# Interface mutations in a minibinder against a protein arginine phosphatase

The target was the low molecular weight protein arginine phosphatase from Candidatus Epulonipiscium sp.

Target sequence: MMRKILFVCTGNTCRSPMAQALAQHEFEKIDNQVEFFSRGLAVFAPSPPSKNALLIMQQYELDISYHQATQIQEEDIQVADLVLTMTREHKQYLTHHYPQWEYKVFTLKEYVEQEELDILDPFGGSLQTYQECAKDLQKQIILLSQKIK

Starting binder sequence: SLEAKIEAVEDFEEAMRDIGSKLAFKYVRLVDKLKLEGINNPEKAKELIEEFEGDVKEALRMAKKYTKILLKALQ

Predicted structure:
């Protein structure tokens, strides 16, 4: 049964930490015991989430200040039951480098059967851009919670 | 204030880290795609390299933006 879900983006400072926090919150509301974690594909050193990601999560009453950006390792993919990437490019990277795990790697939007397949990178945008990203993530996560009940 | 200037430097560090991570990922993807699709297809290789050149230009644009923000904050 589905127990551990990994979110993946590039830096693990914006989209994937927000997805992790939103998903943990939504699944707790429905008493679903899925564990969420997140990783990045190009992380040079541990760092906190971006300032705007922290601010937007606070509007959802979620504290992600504990998060440290972490480079993905094969072991993370192995232990996850499902790997959900923010974009098609992220998915392509993982399936190319870890073809044995391709069966569990999807974009988040693909997995919840949306027409658009990418969560846009909010970096360089305003706080409003991060807000729109979080709304998009929350929508997909609610759909995810319905799909894997 | 000293605290505001320190914060501006930290904001710059955050921005440059993200720019670097994004460009590093784009370079890794370029290498993967060249090995997969570009070796025997010069037109595809050119397309991939030109796309990456665009990624470099965007990274430079963003770095310049955040450098200007930092300069203003330290004056």
């Amino acid at each position: 049964m589905m127990r551990k879900i990994l979110f993946v983006c590039t830096g693990n400072t914006c989209r994937s930490p927000m997805a992790q926090a939103l998903a943990q919150h939504e699944f707790e509301k429905i008493d679903n015991q899925v564990e969420f974690f997140s990783r990045g594909l190009a992380v040079f050193a541990p760092s906190p989430p971006s300032k705007n990601a922290l601010l937007i999560m606070q509007q959802y009453e979620l504290d992600i200040s504990y998060h440290q950006a972490t480079q993905i390792q094969e072991e993370d993919i192995q232990v996850a039951d499902l790997v959900l990437t923010m974009t098609r490019e992220h998915k392509q990277y993982l399936t190319h480098h870890y073809p044995q795990w391709e069966y569990k790697v999807f974009t988040l939007k693909e997995y919840v059967e949306q027409e658009e397949l990418d969560i846009l990178d909010p970096f360089g945008g305003s706080l409003q851009t991060y807000q729109e990203c979080a709304k998009d993530l929350q929508k997909q996560i609610i759909l995810l919670s319905q799909k894997i009940k | 204030s000293l605290e505001a200037k320190i914060e501006a430097v930290e904001d710059f560090e955050e921005a440059m880290r993200d720019i670097g991570s994004k460009l590093a990922f784009k370079y890794v993807r370029l290498v993967d795609k060249l090995k997969l699709e570009g070796i025997n297809n010069p037109e595809k290789a050119k397309e991939l390299i030109e796309e990456f050149e665009g990624d470099v230009k965007e990274a430079l644009r963003m770095a310049k933006k955040y450098t200007k923000i930092l300069l203003k904050a330290l004056q």

All structures were modeled, and the effects on binding are computed estimates that have not been tested experimentally.

## The middle of helix 1 and target Glu89

Carrying the binder mutations A15L and R29W, the modeled complex appeared less stable than that of the starting design, which remained the incumbent. Leu15 gained contact with target Phe123 and Trp29 reached target His96, but Arg29's salt bridge to target Glu89 and hydrogen bond to target Gln92 were lost. A new bridge from binder Lys26 to Glu89 apparently did not compensate.

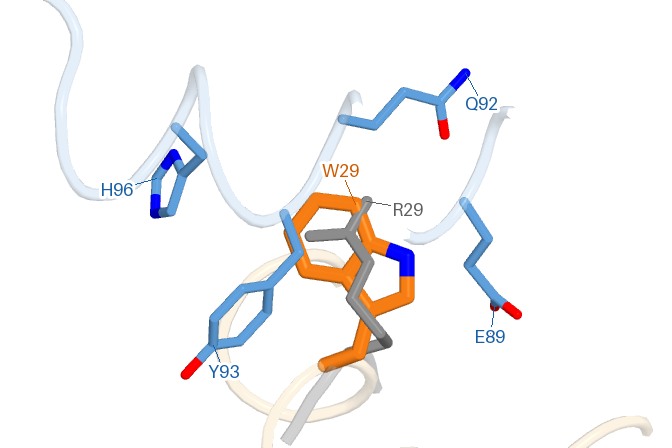
R29W beside target Glu89, Gln92, Tyr93 and His96, with the old side chain in gray, the new one in orange and target residues in blue. Here and below, any dashes link polar atoms that lie close in one sampled model; the text counts only contacts that most of the models share.

The variant with F25W and R29D was predicted to bind far less tightly than the incumbent, and it could not be placed reliably on the target. Phe25 had nestled among target Thr10, Leu41, Glu89, His90 and Tyr93. Tryptophan may have been too large for that pocket, and Asp29 may have repelled Glu89.

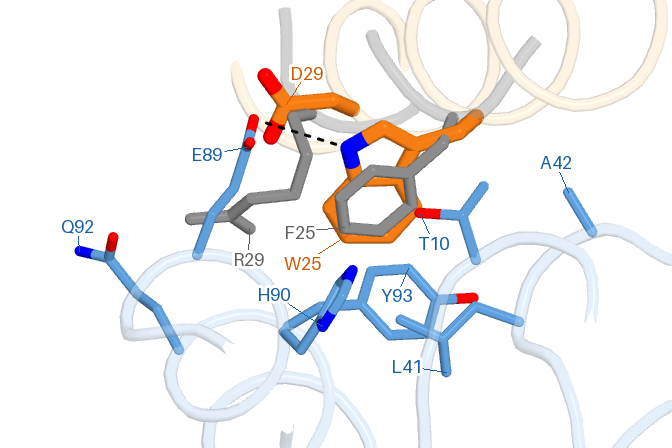
F25W and R29D with target Thr10, Leu41, Glu89, His90 and Tyr93.

What D11A, I19V and K33R did, by prediction, was reduce binding. Ala11 gave up the salt bridge to target Lys51, as did the unchanged binder Glu7. The shorter Val19 no longer reached target Phe123, and Arg33, although still positive, did not keep the bridge to target Glu89.

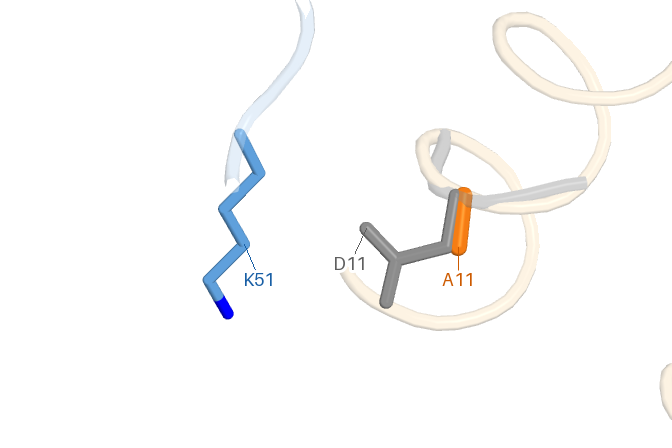
D11A with target Lys51.

With G20M and R29M, the modeled complex appeared more stable, and this variant became the incumbent. Met20, like the glycine, only grazed target Phe44. Met29 lost arginine's polar bonds but still lay against target Gln92 and Tyr93, a surface that may suit a flexible nonpolar chain. Binder Lys26 formed a bridge to target Glu89, but it had also done so in unsuccessful variants, so the contacts did not fully explain the gain.

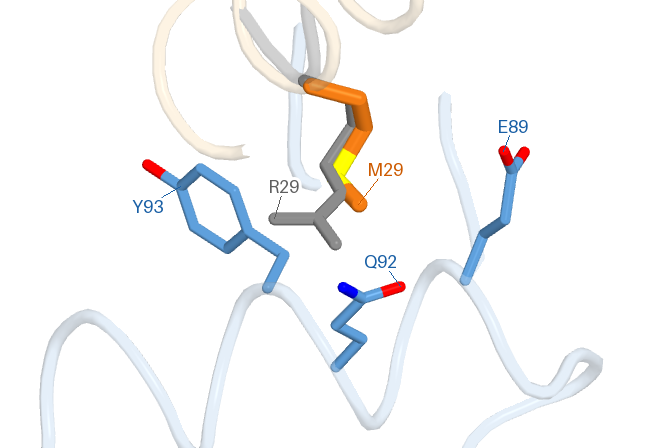
R29M with target Glu89, Gln92 and Tyr93.

## The target's Leu41 pocket and Phe123 loop

The variant combining K22L, F25A and Y66F was expected to bind far less tightly than the incumbent, and it yielded no dependable binding geometry. Leucine could not replace Lys22's charge pairing with target Asp121, and alanine presumably left the Phe25 pocket largely empty. Any effect of removing the hydroxyl from Tyr66, on helix 2 beside target Phe123, could not be separated.

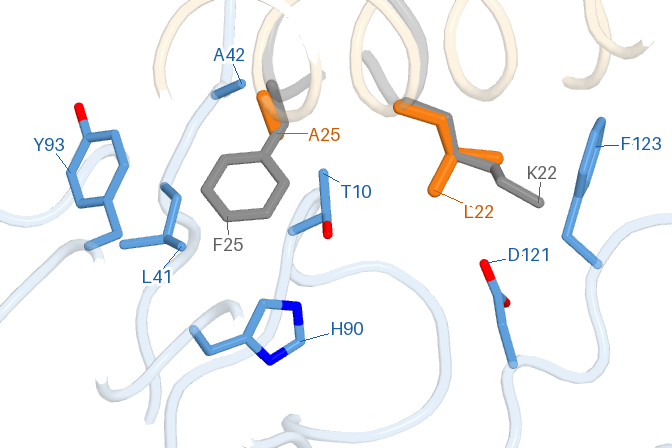
F25A and K22L with target Leu41, His90, Tyr93, Asp121 and Phe123.

The computed effect of A15M and F25I was a sharp reduction in binding. Met15 kept alanine's contact with target Phe123. Ile25 touched target Leu41, Ala42 and Tyr93 but lost Thr10, Glu89 and His90, suggesting that a branched aliphatic chain could not stand in for the flat ring. Binder Asp18 also lost its hydrogen bond to target Thr13 and lay near the similarly charged target Asp121.

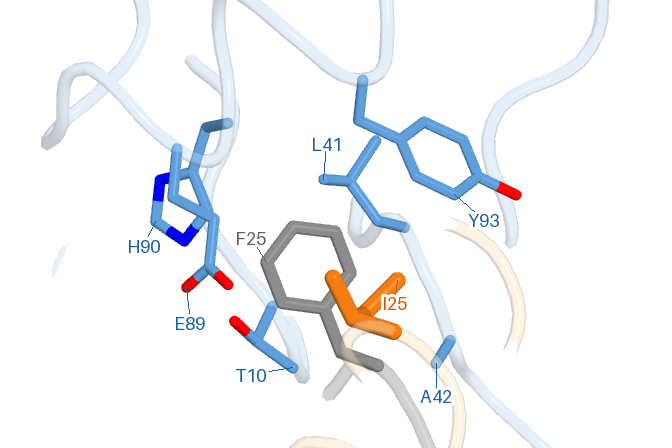
F25I with target Thr10, Leu41, Ala42, Glu89, His90 and Tyr93.

## The target loop from Ala42 to Ser47

Carrying R17K and K33I, the complex appeared less stable than the incumbent in the model. Arg17 had rested against target Ser47, which lysine barely reached, and Ile33 could not form the salt bridge to target Glu89. Either loss could have been responsible.

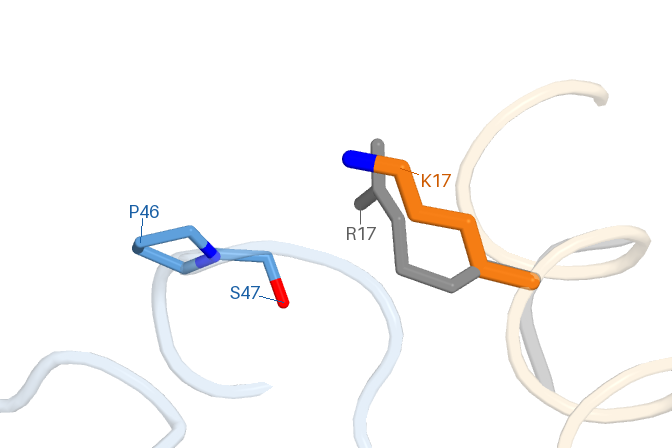
R17K with target Pro46 and Ser47.

The I19F, S21Y and D32Y variant was predicted to hold the target far less tightly. Phe19 still met target Phe123, while Tyr21 spread across target Ala42, Val43 and Phe44 and hydrogen-bonded to the Ala45 backbone. However, Tyr32 lost aspartate's hydrogen bond to target His97, and binder Asp18 lost its bond to target Thr13. The added rings may have been too bulky for the helix to seat well.

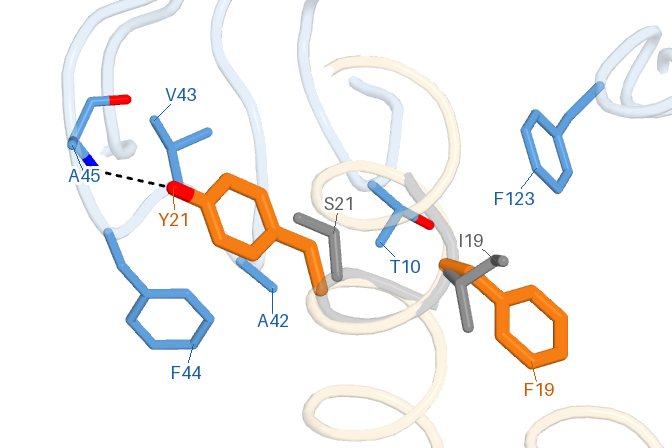
S21Y and I19F with target Ala42, Val43, Phe44, Ala45 and Phe123.

Together, S21Q and K35E boosted predicted binding, and both were carried forward. Ser21 had touched target Ala42 and bonded to its backbone, whereas Gln21 extended along Ala42, Val43 and Phe44 and bonded to the Phe44 backbone. Binder Met20 also settled against Phe44, although contacts with target Ser47 and Thr13 were lost. Because Glu35 made no persistent contact, the longer polar residue at 21 was the likelier contributor.

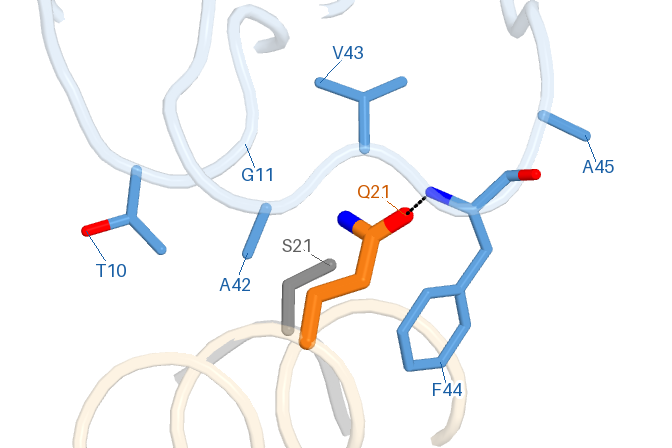
S21Q with target Ala42, Val43, Phe44 and Ala45.

## Binder residues 20 to 29 and their neighbors

With M29E and Y66F, the modeled complex appeared far less stable than the incumbent. Met29 had by now been lying against target Glu89 as well as Gln92 and Tyr93. Glutamate instead brought a negative charge close to Glu89, which also lost its bridge to binder Lys33. Phe66 kept its contact with target Phe123, so repulsion was the more plausible cause.

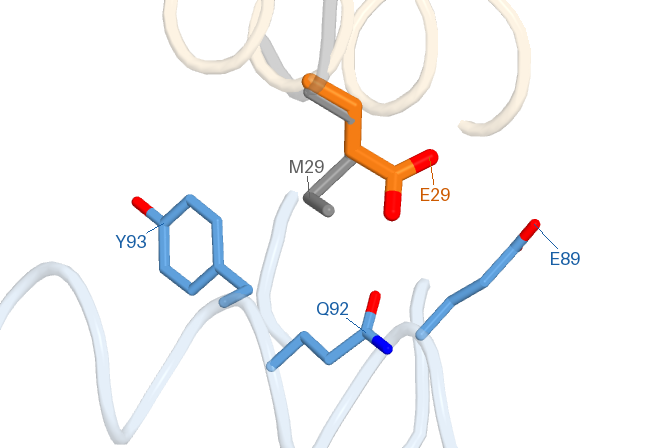
M29E with target Glu89, Gln92 and Tyr93.

The M20P, Q21S and V28M variant was expected to bind about as tightly as the incumbent and was not retained. Pro20 only brushed target Phe44, Ser21 bonded again to the target Ala42 backbone, and Met28 kept valine's contact with target Tyr93. Binder Arg17 regained target Ser47, while binder Tyr66 lost target Phe123. These changes did not clearly explain the tolerance, particularly as proline usually disturbs a helix.

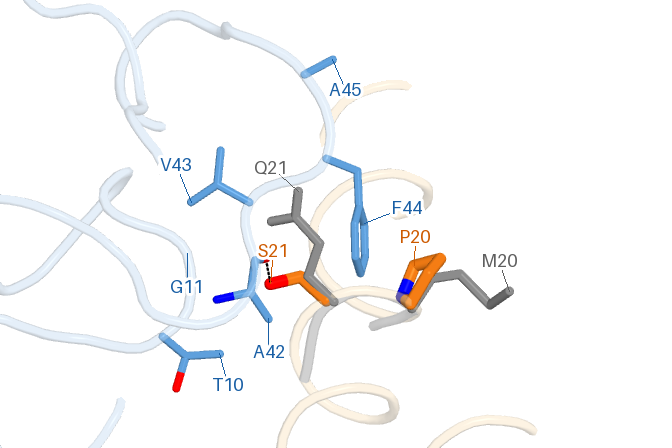
Q21S and M20P with target Ala42, Val43, Phe44 and Ala45.

What Q21M and F25M did was greatly reduce predicted binding, leaving no reliable model of the complex. Methionine at 21 lacked the amide that had bonded to the target Phe44 backbone. At 25 it kept the nonpolar character but probably lacked the shape needed between target Leu41, His90 and Tyr93.

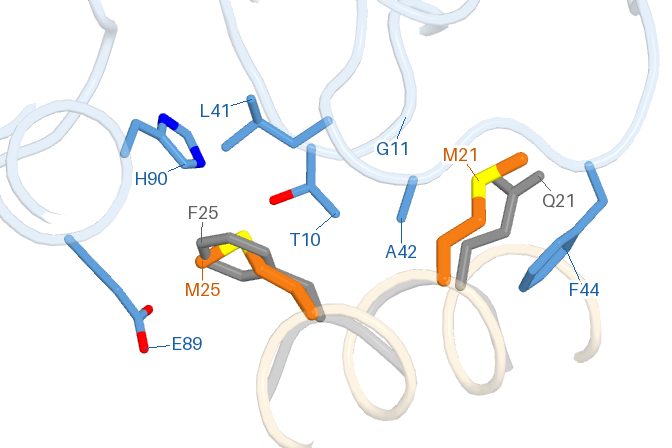
F25M and Q21M with target Thr10, Leu41, Ala42, Phe44 and His90.

Carrying D11V, Q21I and K22W, the modeled complex appeared far less stable. Val11 and Trp22 gave up the salt bridges to target Lys51 and Asp121, respectively, and scarcely touched those residues. Ile21 met target Thr10 and Phe44 without a hydrogen bond. Binder Phe25 was unchanged, which suggested that the surrounding polar interactions also mattered.

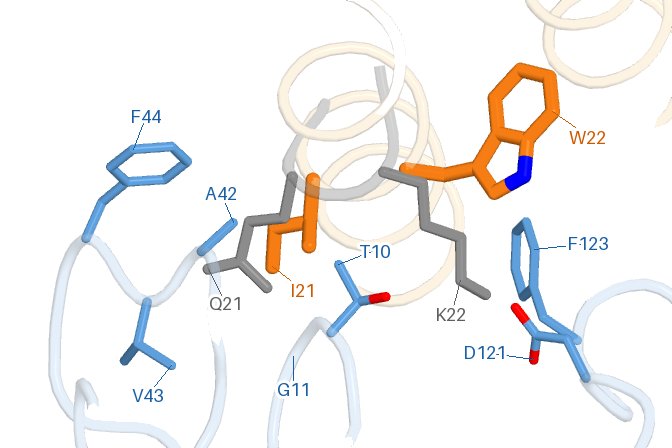
Q21I and K22W with target Thr10, Phe44, Asp121 and Phe123.

## The target helix from Glu89 to His97

The V28A, D32V and L36E variant was predicted to bind more tightly and became the incumbent. Ala28 still touched target Tyr93, and Val32 lay against target Gln92 and His96, giving up aspartate's bond to His97. Glu36 kept leucine's contact with His96 and added hydrogen bonds to it and to Gln92, while binder Glu35 now also bonded to His96. This polar network may have driven the gain, although no mutation was tested alone.

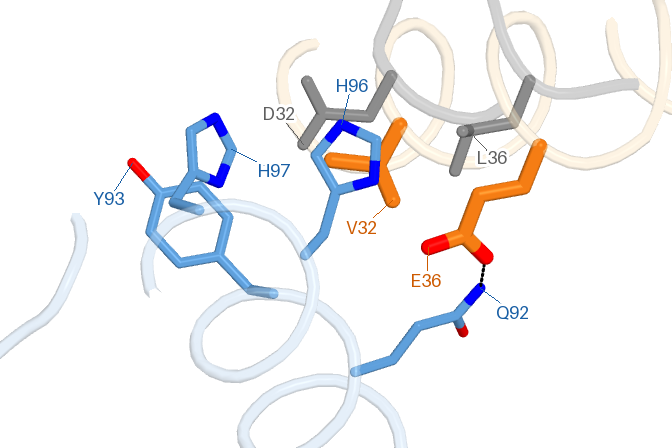
D32V and L36E with target Gln92, Tyr93, His96 and His97.

The computed effect of F25T, E35Q and Y66Q was a large loss of binding. Gln35 preserved the interactions with target His96, but the small Thr25 only skimmed target Thr10 and Ala42. On helix 2, Gln66 lost contact with target Phe123, and binder Lys65 lost its bond to the target Gly124 backbone. Removal of the aromatic rings was the probable cause.

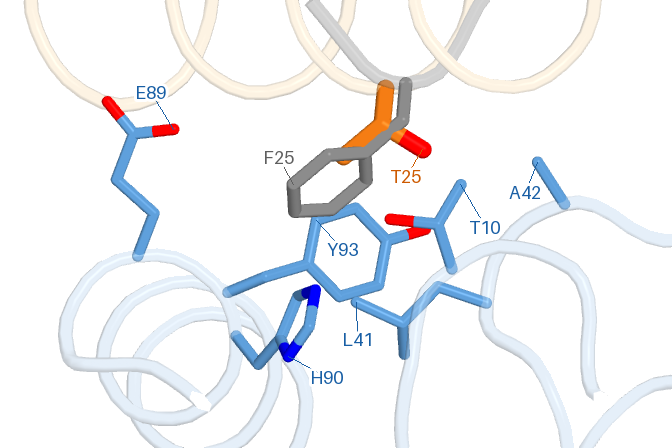
F25T with target Thr10, Leu41, Ala42, Glu89, His90 and Tyr93.

With F25T and K26Y, the modeled complex appeared far less stable than the incumbent. Of the target's pocket residues, Thr25 retained only Thr10, and Tyr26 lost lysine's bridge to target Glu89. Binder Gln21 also lost its bond to the target Phe44 backbone, suggesting that the disturbance spread to the adjoining loop.

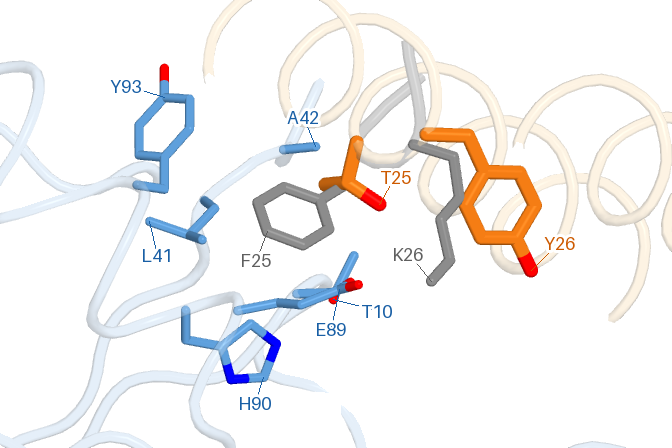
F25T and K26Y with target Thr10, Leu41, Glu89, His90 and Tyr93.

## The interface as a whole

The best design carried G20M, S21Q, V28A, R29M, D32V, K35E and L36E. Its interface was modeled with confidence, and its predicted binding was far better than that of the starting design.

Final binder sequence: SLEAKIEAVEDFEEAMRDIMQKLAFKYAMLVVKLEEEGINNPEKAKELIEEFEGDVKEALRMAKKYTKILLKALQ

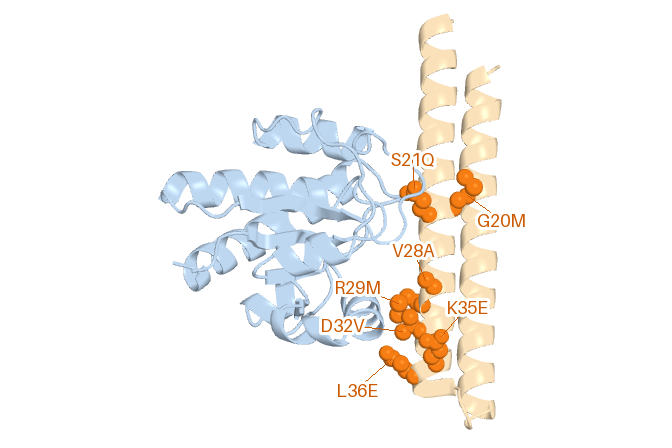
The final complex, with the target in pale blue, the binder in pale orange and side chains that differ from the start as orange spheres.

The predictions favored a helix anchored by phenylalanine at binder position 25, in the pocket of target Thr10, Leu41, Glu89, His90 and Tyr93. Every variant with tryptophan, alanine, isoleucine, methionine or threonine there fared far worse, although each carried other mutations. They also favored complementary charges, with binder Glu7 and Asp11 facing target Lys51, binder Lys22 facing target Asp121, and binder Lys26 and Lys33 facing target Glu89. Nonpolar surface from binder Ala15, Ile19, Met62 and Tyr66 surrounded target Phe123.

Elsewhere on the binder, the preferred combinations placed Met20 and Gln21 along the target's Phe44 loop, though alternatives were tolerated there. They set nonpolar residues at 28, 29 and 32 against the target helix, and glutamates at 35 and 36 within hydrogen-bonding reach of target His96. The predictions argued against an acid at 29, against trading salt bridges to the target's Lys51 or Asp121 for hydrophobic residues, and against adding aromatic bulk at 19, 21 and 32 together.